Student: The target is a gamma-glutamylcyclotransferase AIG2-like domain-containing protein from Gammaproteobacteria.

Target sequence: MAGLEGGQILYYAYGSNLHPERLGARIPSSRLLGTAELSGYQLLFHKRGADQSAKCNALFTGDDKHLLLGALFAMDAAEKPILDEIEGAGYVVSEVMVKHQGDEHLAFMYVAEPDYIDESLKPYQWYKEFVYHGARFLAFPERYIGDLIDVAAVDDADSERHARNERVLARMR

Starting nanobody sequence: EVQLVESGGGLVQAGGSLRLSCVASGITFELDFMAWYRQPPGNERDWVATILDDITVYADSVKGRFTVSRDNAKNTLYLQMNSLEPEDTATYYCWDFEEEIWGQGTLVTVSS

A model of the two together, with the target as the first chain:
Amino acid sequence: MAGLEGGQILYYAYGSNLHPERLGARIPSSRLLGTAELSGYQLLFHKRGADQSAKCNALFTGDDKHLLLGALFAMDAAEKPILDEIEGAGYVVSEVMVKHQGDEHLAFMYVAEPDYIDESLKPYQWYKEFVYHGARFLAFPERYIGDLIDVAAVDDADSERHARNERVLARMR
Amino acid sequence: EVQLVESGGGLVQAGGSLRLSCVASGITFELDFMAWYRQPPGNERDWVATILDDITVYADSVKGRFTVSRDNAKNTLYLQMNSLEPEDTATYYCWDFEEEIWGQGTLVTVSS
């Protein structure tokens, strides 16, 4: 397994943790290895968050025309419980083979539990912007970014939560 | 407005102990995601420990010697430092992940 130090694991982020500034602030050991692809999966905003808004999910479709793009991070295994807590209820860990620089790597990602899928919810605008700015930072194809822009979002009525997330986003623009 | 104030630093001999405090003001402690960092003289800040709700994690260099804890009634984060070594000499800072603020720091000097 090339590139791993002892005690490190591989994390595949495809949503709000795409940008290394956001993940690194919460998981200090994280190190971006680069972009990675996961075939047969589709990005959807339909996982019910604790704030009653939609969060990202990686939906397995089995269709080889569906391609999920993400960031591959190395991180210390000791910090995984912190990341688990950040992701919160409604996600479970799935191990997947992702393609990075022509090679496949075993990594973990978070996927929505079936009971936490809610097609009626929309993401908050600030959440969608974390995904968008991460995708831009990683130079995802314009068609992929265009699909992200097209996702309908709503304003967050909680002004303090909005302001806190806008401050973080300002560092990513 | 949120402020973090560290205290408890000082001069201690190797093998000794200190307890640092970080008092948060201007917030309710529903902001449960905190960390300790340290900056050795002439170096960058290094991560020491993180607390998120009931979960604590530590840098390898301090595992078994340092313990982070929280007293919600006092809005205070603690770092208990035991078996101190000269390489633990640093200015220690607390960090609030949600507010993204640092305290002013408290100096710990461990003499040999």

Tutor: All structures and binding effects here are computed predictions, not experimental findings.

Student: Numbering sequentially along each chain, the first round makes p.Phe97Tyr in the binder's CDR3. The starting design has no reliable pose, so Phe97's contacts are unknown. Is this an upgrade for binding?

Tutor: No, it's a predicted downgrade. The pose remains uncertain with the added hydroxyl, so contacts can't explain why.

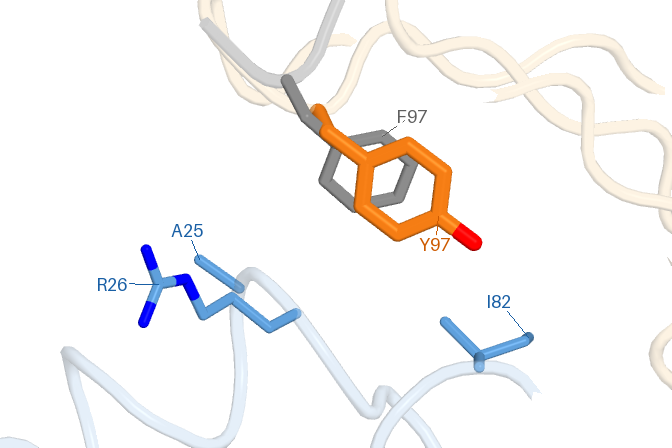
The p.Phe97Tyr change, with the old side chain gray, the new one orange, and target Ala25, Arg26 and Ile82 blue. These views use one predicted model apiece and draw its polar contacts as dashes; a bond that most other predictions lack is treated as absent in the text.

Student: From the same unsettled start, will the target be bound less tightly after p.Phe97Val?

Tutor: No, far more tightly in the predictions, and this becomes the running best. A clear pose emerges, with Val97 against target Arg26. A small side chain probably fits where a ring crowds the interface.

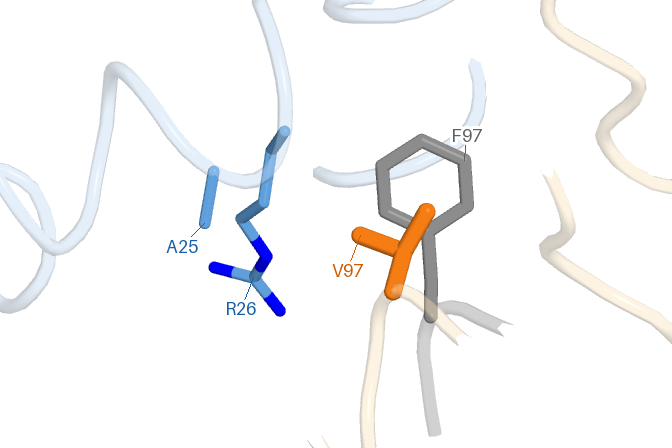
The p.Phe97Val change beside target Ala25 and Arg26.

Student: In CDR1, Thr28 touches and hydrogen-bonds to target Glu160. Should I expect p.Thr28Met to leave binding intact?

Tutor: Yes, expect it roughly intact. Met28 makes no lasting contact. Binder Glu99 gains a salt bridge to target Arg164, while binder Glu98 stops resting against that arginine. The hydrogen bond seems dispensable or compensated, but Thr28 stays.

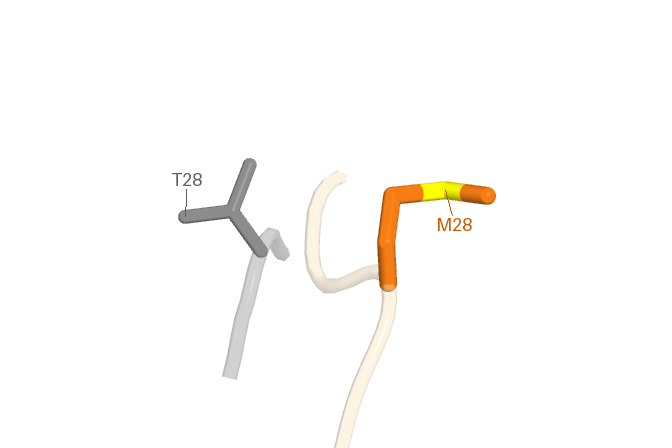
The p.Thr28Met change, with the old binder laid onto the new pose and no target residue near enough to draw.

Student: CDR1's Phe33 lies against target Arg26, Ile82 and Ile86. Does p.Phe33Tyr improve binding?

Tutor: No, it makes predicted binding worse. Tyr33 keeps those contacts and hydrogen-bonds to Arg26's backbone. Binder Trp47 reaches target Glu79, while binder Glu98 loses its packing with target Arg164. Burying a hydroxyl beside isoleucines may cost more than the bond repays.

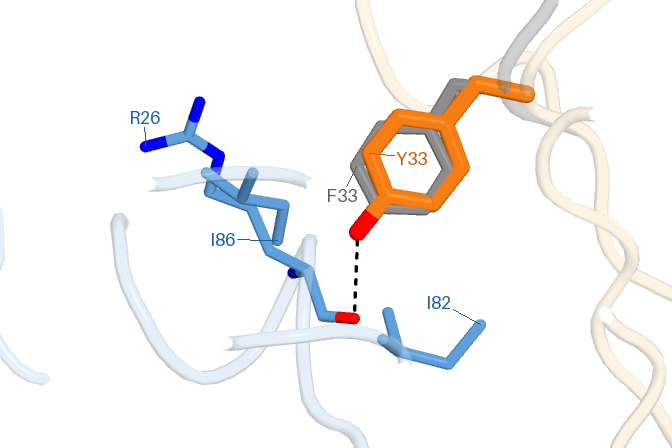
The p.Phe33Tyr change among target Arg26, Ile82 and Ile86.

Student: CDR2's Asp53 sits against target Glu85, a like charge. CDR3's Glu99 touches target Arg164 and forms a salt bridge with Arg167. Would p.Asp53Asn with p.Glu99Arg strengthen the grip?

Tutor: Yes, the modelled grip strengthens, and both join the running best. Asn53 hydrogen-bonds to Glu85. Arg99 forms a salt bridge with target Glu160, lies against Arg164 despite their like charges, and makes a backbone hydrogen bond with Arg167. Binder Trp95 and Glu100 lose contacts with target Ala25. Relieved repulsion at Glu85 and the new bridge could each help, but neither change is isolated.

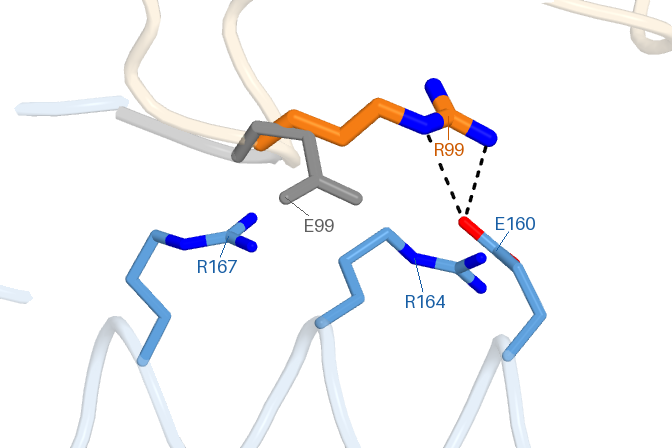
The p.Glu99Arg change with target Glu160, Arg164 and Arg167.

Student: CDR2's Ile55 rests on target Pro81, Ile82 and Glu85. Compared with the running best, has the p.Ile55Arg version improved binding?

Tutor: No, predicted binding has declined sharply. Arg55 still touches Pro81 and gains a salt bridge with Glu85, but leaves Ile82. The charge pair apparently can't make up for a poorer fit.

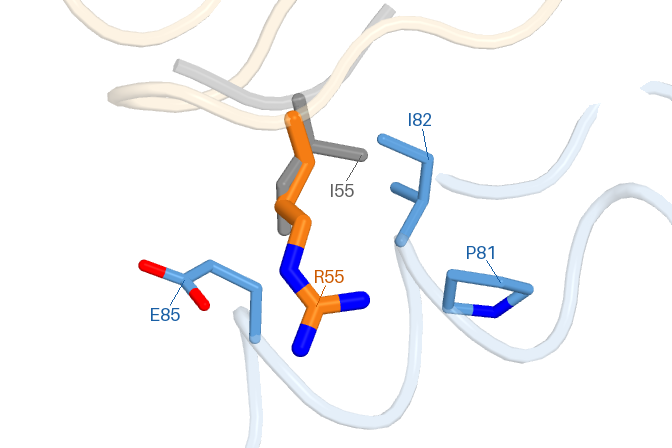
The p.Ile55Arg change beside target Pro81, Ile82 and Glu85.

Student: Binder Phe33 still meets target Arg26, Ile82 and Ile86. Is p.Phe33Tyr an upgrade over the present running best?

Tutor: No, it's again a predicted downgrade. Tyr33 bonds to Arg26's backbone but packs only against Ile86. Binder Val97 and Glu98 lose, respectively, their contact and salt bridge with Arg26, suggesting that the hydroxyl disturbs this neighbourhood.

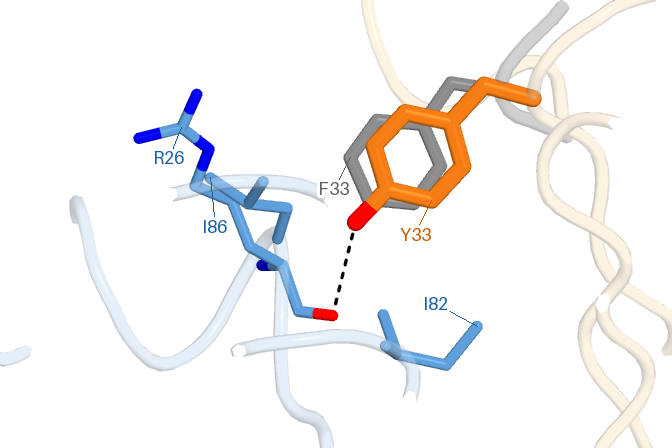
The p.Phe33Tyr change with target Arg26, Ile82 and Ile86.

Student: CDR2's Val57 touches target Ile82. Will the target be bound less tightly after p.Val57Leu?

Tutor: Yes, less tightly, as modelled. Leu57 reaches target Ala78 and Glu79 as well as Ile82, but binder Glu98 loses a salt bridge to target Arg164. The extra bulk may shift how the binder sits.

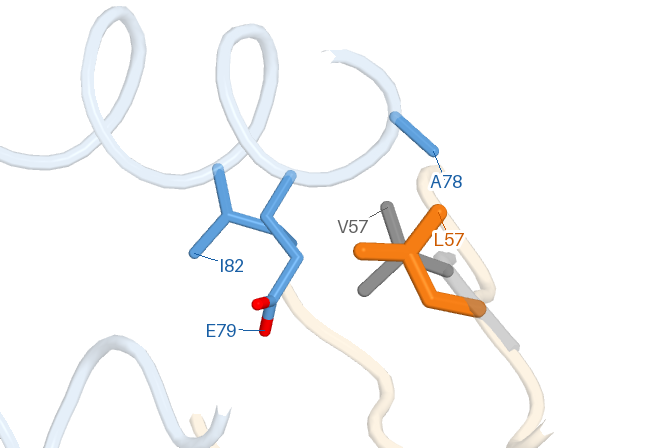
The p.Val57Leu change near target Ala78, Glu79 and Ile82.

Student: Binder Asn53 hydrogen-bonds to target Glu85, and binder Ile55 covers target Pro81, Ile82 and Glu85. Should I expect p.Asn53Arg with p.Ile55Trp to leave binding intact, or change it?

Tutor: Expect a large change for the worse. Arg53 forms a salt bridge with Glu85, Trp55 touches only Pro81 and Ile82, and binder Glu98 loses its bridge to target Arg164. These residues may be too bulky against the helix, though either could be responsible.

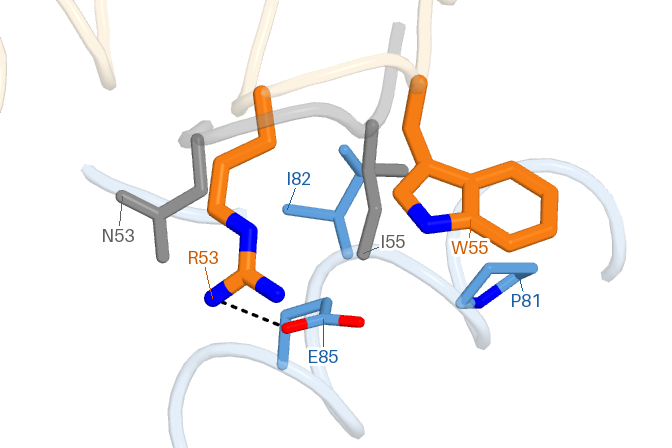
The p.Asn53Arg and p.Ile55Trp changes beside target Pro81, Ile82 and Glu85.

Student: CDR2's Thr50 grazes target Ile82, while binder Arg99 engages target Glu160, Arg164 and Arg167. Does p.Thr50Lys with p.Arg99Tyr improve binding?

Tutor: No, computed binding is much worse. Lys50 bonds to target Arg26's backbone, touches Pro28 and pairs with Glu79. Tyr99 hydrogen-bonds to Glu160 and Arg164, but the Glu160 salt bridge and Arg167 bond disappear. Those losses, or crowding by lysine, could explain it.

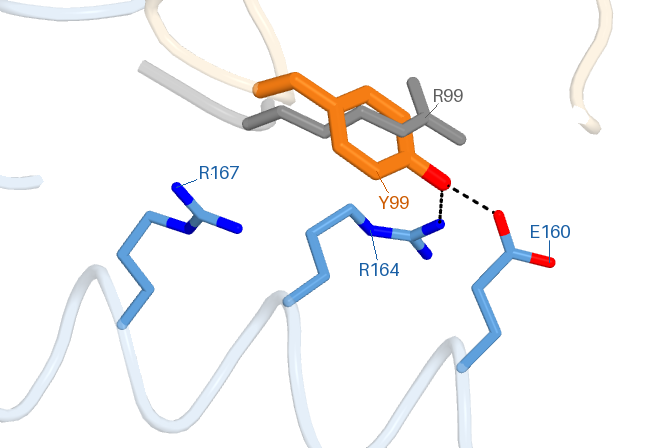
The p.Arg99Tyr change with target Glu160, Arg164 and Arg167.

Student: Binder Val97 leans on target Arg26. Would p.Val97Leu strengthen the grip?

Tutor: No, it weakens the predicted grip. Leu97 still touches Arg26, but neighbouring binder Glu98 loses its salt bridges to target Arg26 and Arg164. Even one extra carbon seems to crowd this spot.

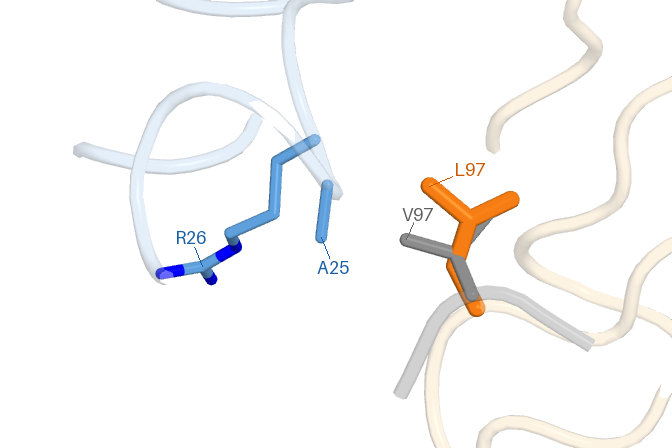
The p.Val97Leu change beside target Ala25 and Arg26.

Student: Binder Ile55 contacts target Pro81, Ile82 and Glu85. Against the running best, has the p.Ile55Lys version improved binding?

Tutor: No, predicted binding is on a par, so Ile55 stays. Lys55 only brushes those residues. Binder Asn53 and Val57 gain packing with target Glu85 and Ala78 respectively, and binder Asp54 nears the like-charged Glu85. Neither positive charge nor lost packing alone, then, seems to explain arginine's result here, and the contacts leave the difference unresolved.

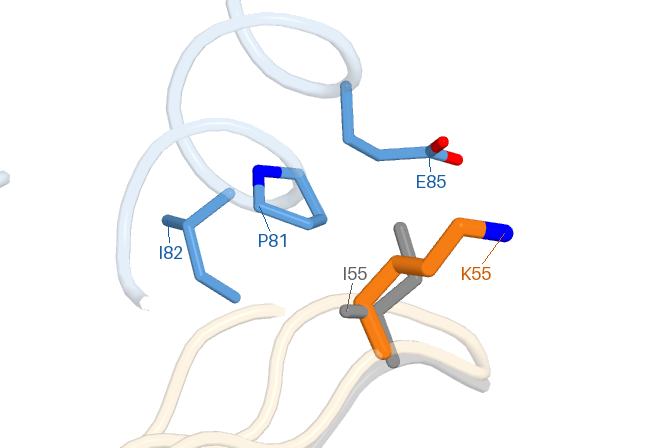
The p.Ile55Lys change near target Pro81, Ile82 and Glu85.

Student: Given binder Val97's contact with target Arg26, is p.Val97Glu an upgrade?

Tutor: No, it's a modelled downgrade. Glu97 keeps the contact and forms a salt bridge with Arg26, but binder Glu98 loses its own, and binder Arg99 loses its bridge to target Glu160. The longer side chain probably displaces existing pairings.

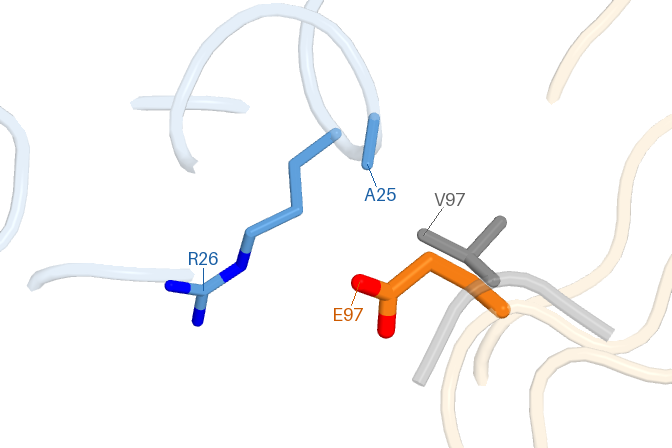
The p.Val97Glu change beside target Ala25 and Arg26.

Student: CDR3's Glu98 forms salt bridges with target Arg26 and Arg164. Will the target be bound less tightly after p.Glu98Tyr?

Tutor: Yes, less tightly in the predictions. Tyr98 hardly reaches either arginine, and a neutral ring presumably can't replace an acid between positive charges.

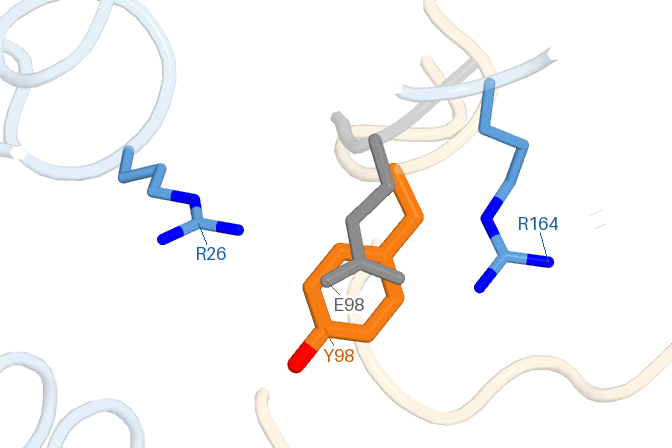
The p.Glu98Tyr change with target Arg26 and Arg164.

Student: Binder Glu98 pairs with those same arginines, while CDR3's Glu100 touches target Val168 and pairs with Arg171. Should I expect p.Glu98Arg with p.Glu100Asn to leave binding intact, or change it?

Tutor: Expect it to become far worse, with no dependable pose remaining. Removing acids and adding a positive charge likely repels this arginine-rich surface, though the two effects can't be separated.

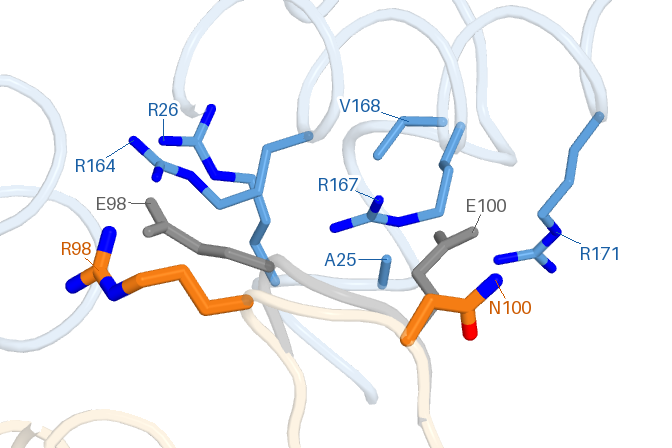
The p.Glu98Arg and p.Glu100Asn changes with target Arg26, Arg164, Val168 and Arg171.

Student: Binder Phe33 meets target Arg26, Ile82 and Ile86, and CDR2's Leu52 meets target Ile82 and Glu85. Does p.Phe33Trp with p.Leu52Trp improve binding?

Tutor: No, it makes predicted binding much worse, and the binder can't be placed reliably. Two large rings may overfill the space around Ile82, but neither is tried alone.

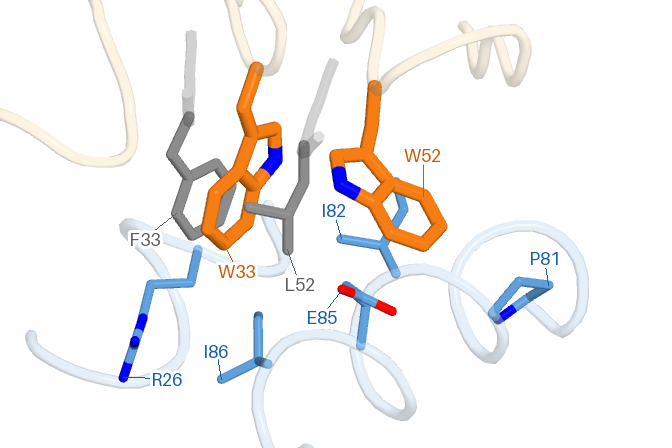
The p.Phe33Trp and p.Leu52Trp changes among target Arg26, Pro81, Ile82, Glu85 and Ile86.

Student: Binder Glu100 touches target Val168 and forms a salt bridge with Arg171. Would p.Glu100Tyr strengthen the grip?

Tutor: Yes, it strengthens modelled binding and joins the running best. Tyr100 nestles against target Ala25, Val168 and Arg171 and hydrogen-bonds to target Glu21's backbone. A ring spanning these helices plausibly offers more than the salt bridge it replaces.

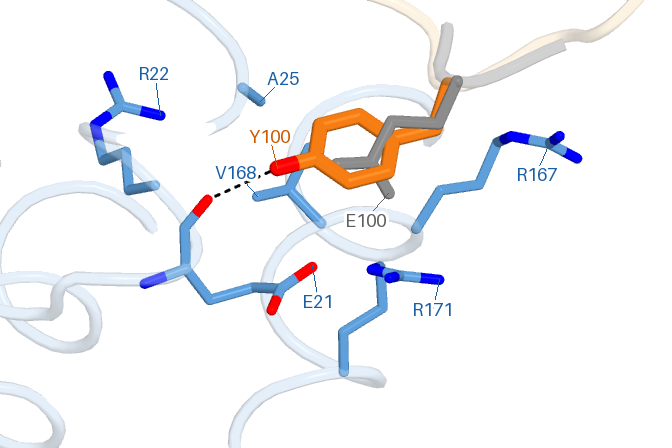
The p.Glu100Tyr change among target Glu21, Ala25, Val168 and Arg171.

Student: Binder Val57 now touches target Glu79 and Ile82, while binder Arg99 pairs with target Glu160 and contacts Arg164 and Arg167. Compared with the running best, has p.Val57Phe with p.Arg99Trp improved binding?

Tutor: No, computed binding has declined. Phe57 meets target Pro81 and Ile82, which binder Ile55 lets go. Trp99 lies against target Glu160, Ala163 and Arg164, keeping the Arg167 bond but losing the salt bridge. Binder Val97 and Ile101 gain contacts with target Ala25 and Arg167 respectively. The losses probably outweigh the gains, with each change's share unknown.

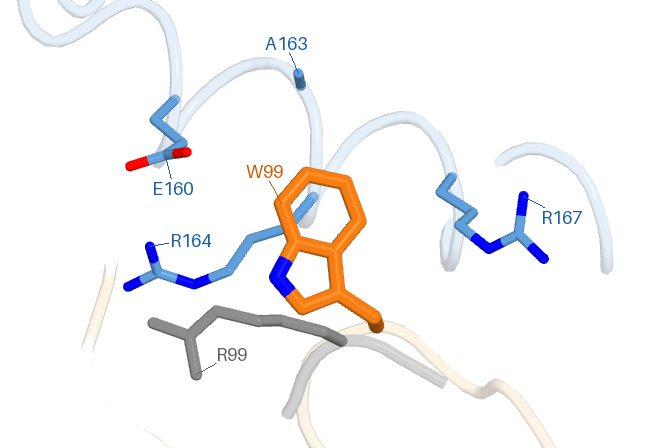
The p.Arg99Trp change with target Glu160, Ala163, Arg164 and Arg167.

Student: Which design is best overall?

Tutor: The one carrying p.Asp53Asn, p.Phe97Val, p.Glu99Arg and p.Glu100Tyr. Its interface is confidently modelled, and it is predicted to bind far better than the start.

Its sequence: EVQLVESGGGLVQAGGSLRLSCVASGITFELDFMAWYRQPPGNERDWVATILNDITVYADSVKGRFTVSRDNAKNTLYLQMNSLEPEDTATYYCWDVERYIWGQGTLVTVSS

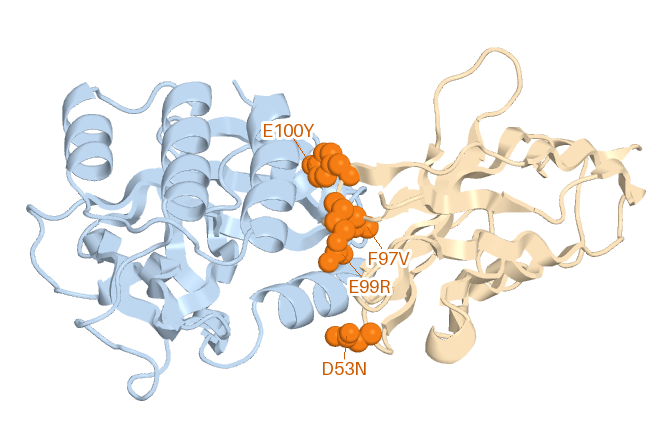
The whole final complex, with the target pale blue, the binder pale orange, and side chains that differ from the start as orange spheres.

Student: What does this target want from a binder?

Tutor: In CDR3, the predictions favor a small valine at 97 against target Arg26, an acid at 98 to pair with that arginine, and tyrosine at 100 across target Ala25, Val168 and Arg171. Taken together, they also favor arginine at 99 facing target Glu160 and neutral asparagine at 53 facing target Glu85.

Around target Ile82, they favor the binder's hydrophobic Phe33, Leu52, Ile55 and Val57, though lysine is tolerated at 55. They argue against larger residues at 97 or 57, a hydroxyl at 33, arginine at 55 and removing the acid at 98. A new salt bridge or hydrogen bond seldom seems to pay when it disturbs the fit already there.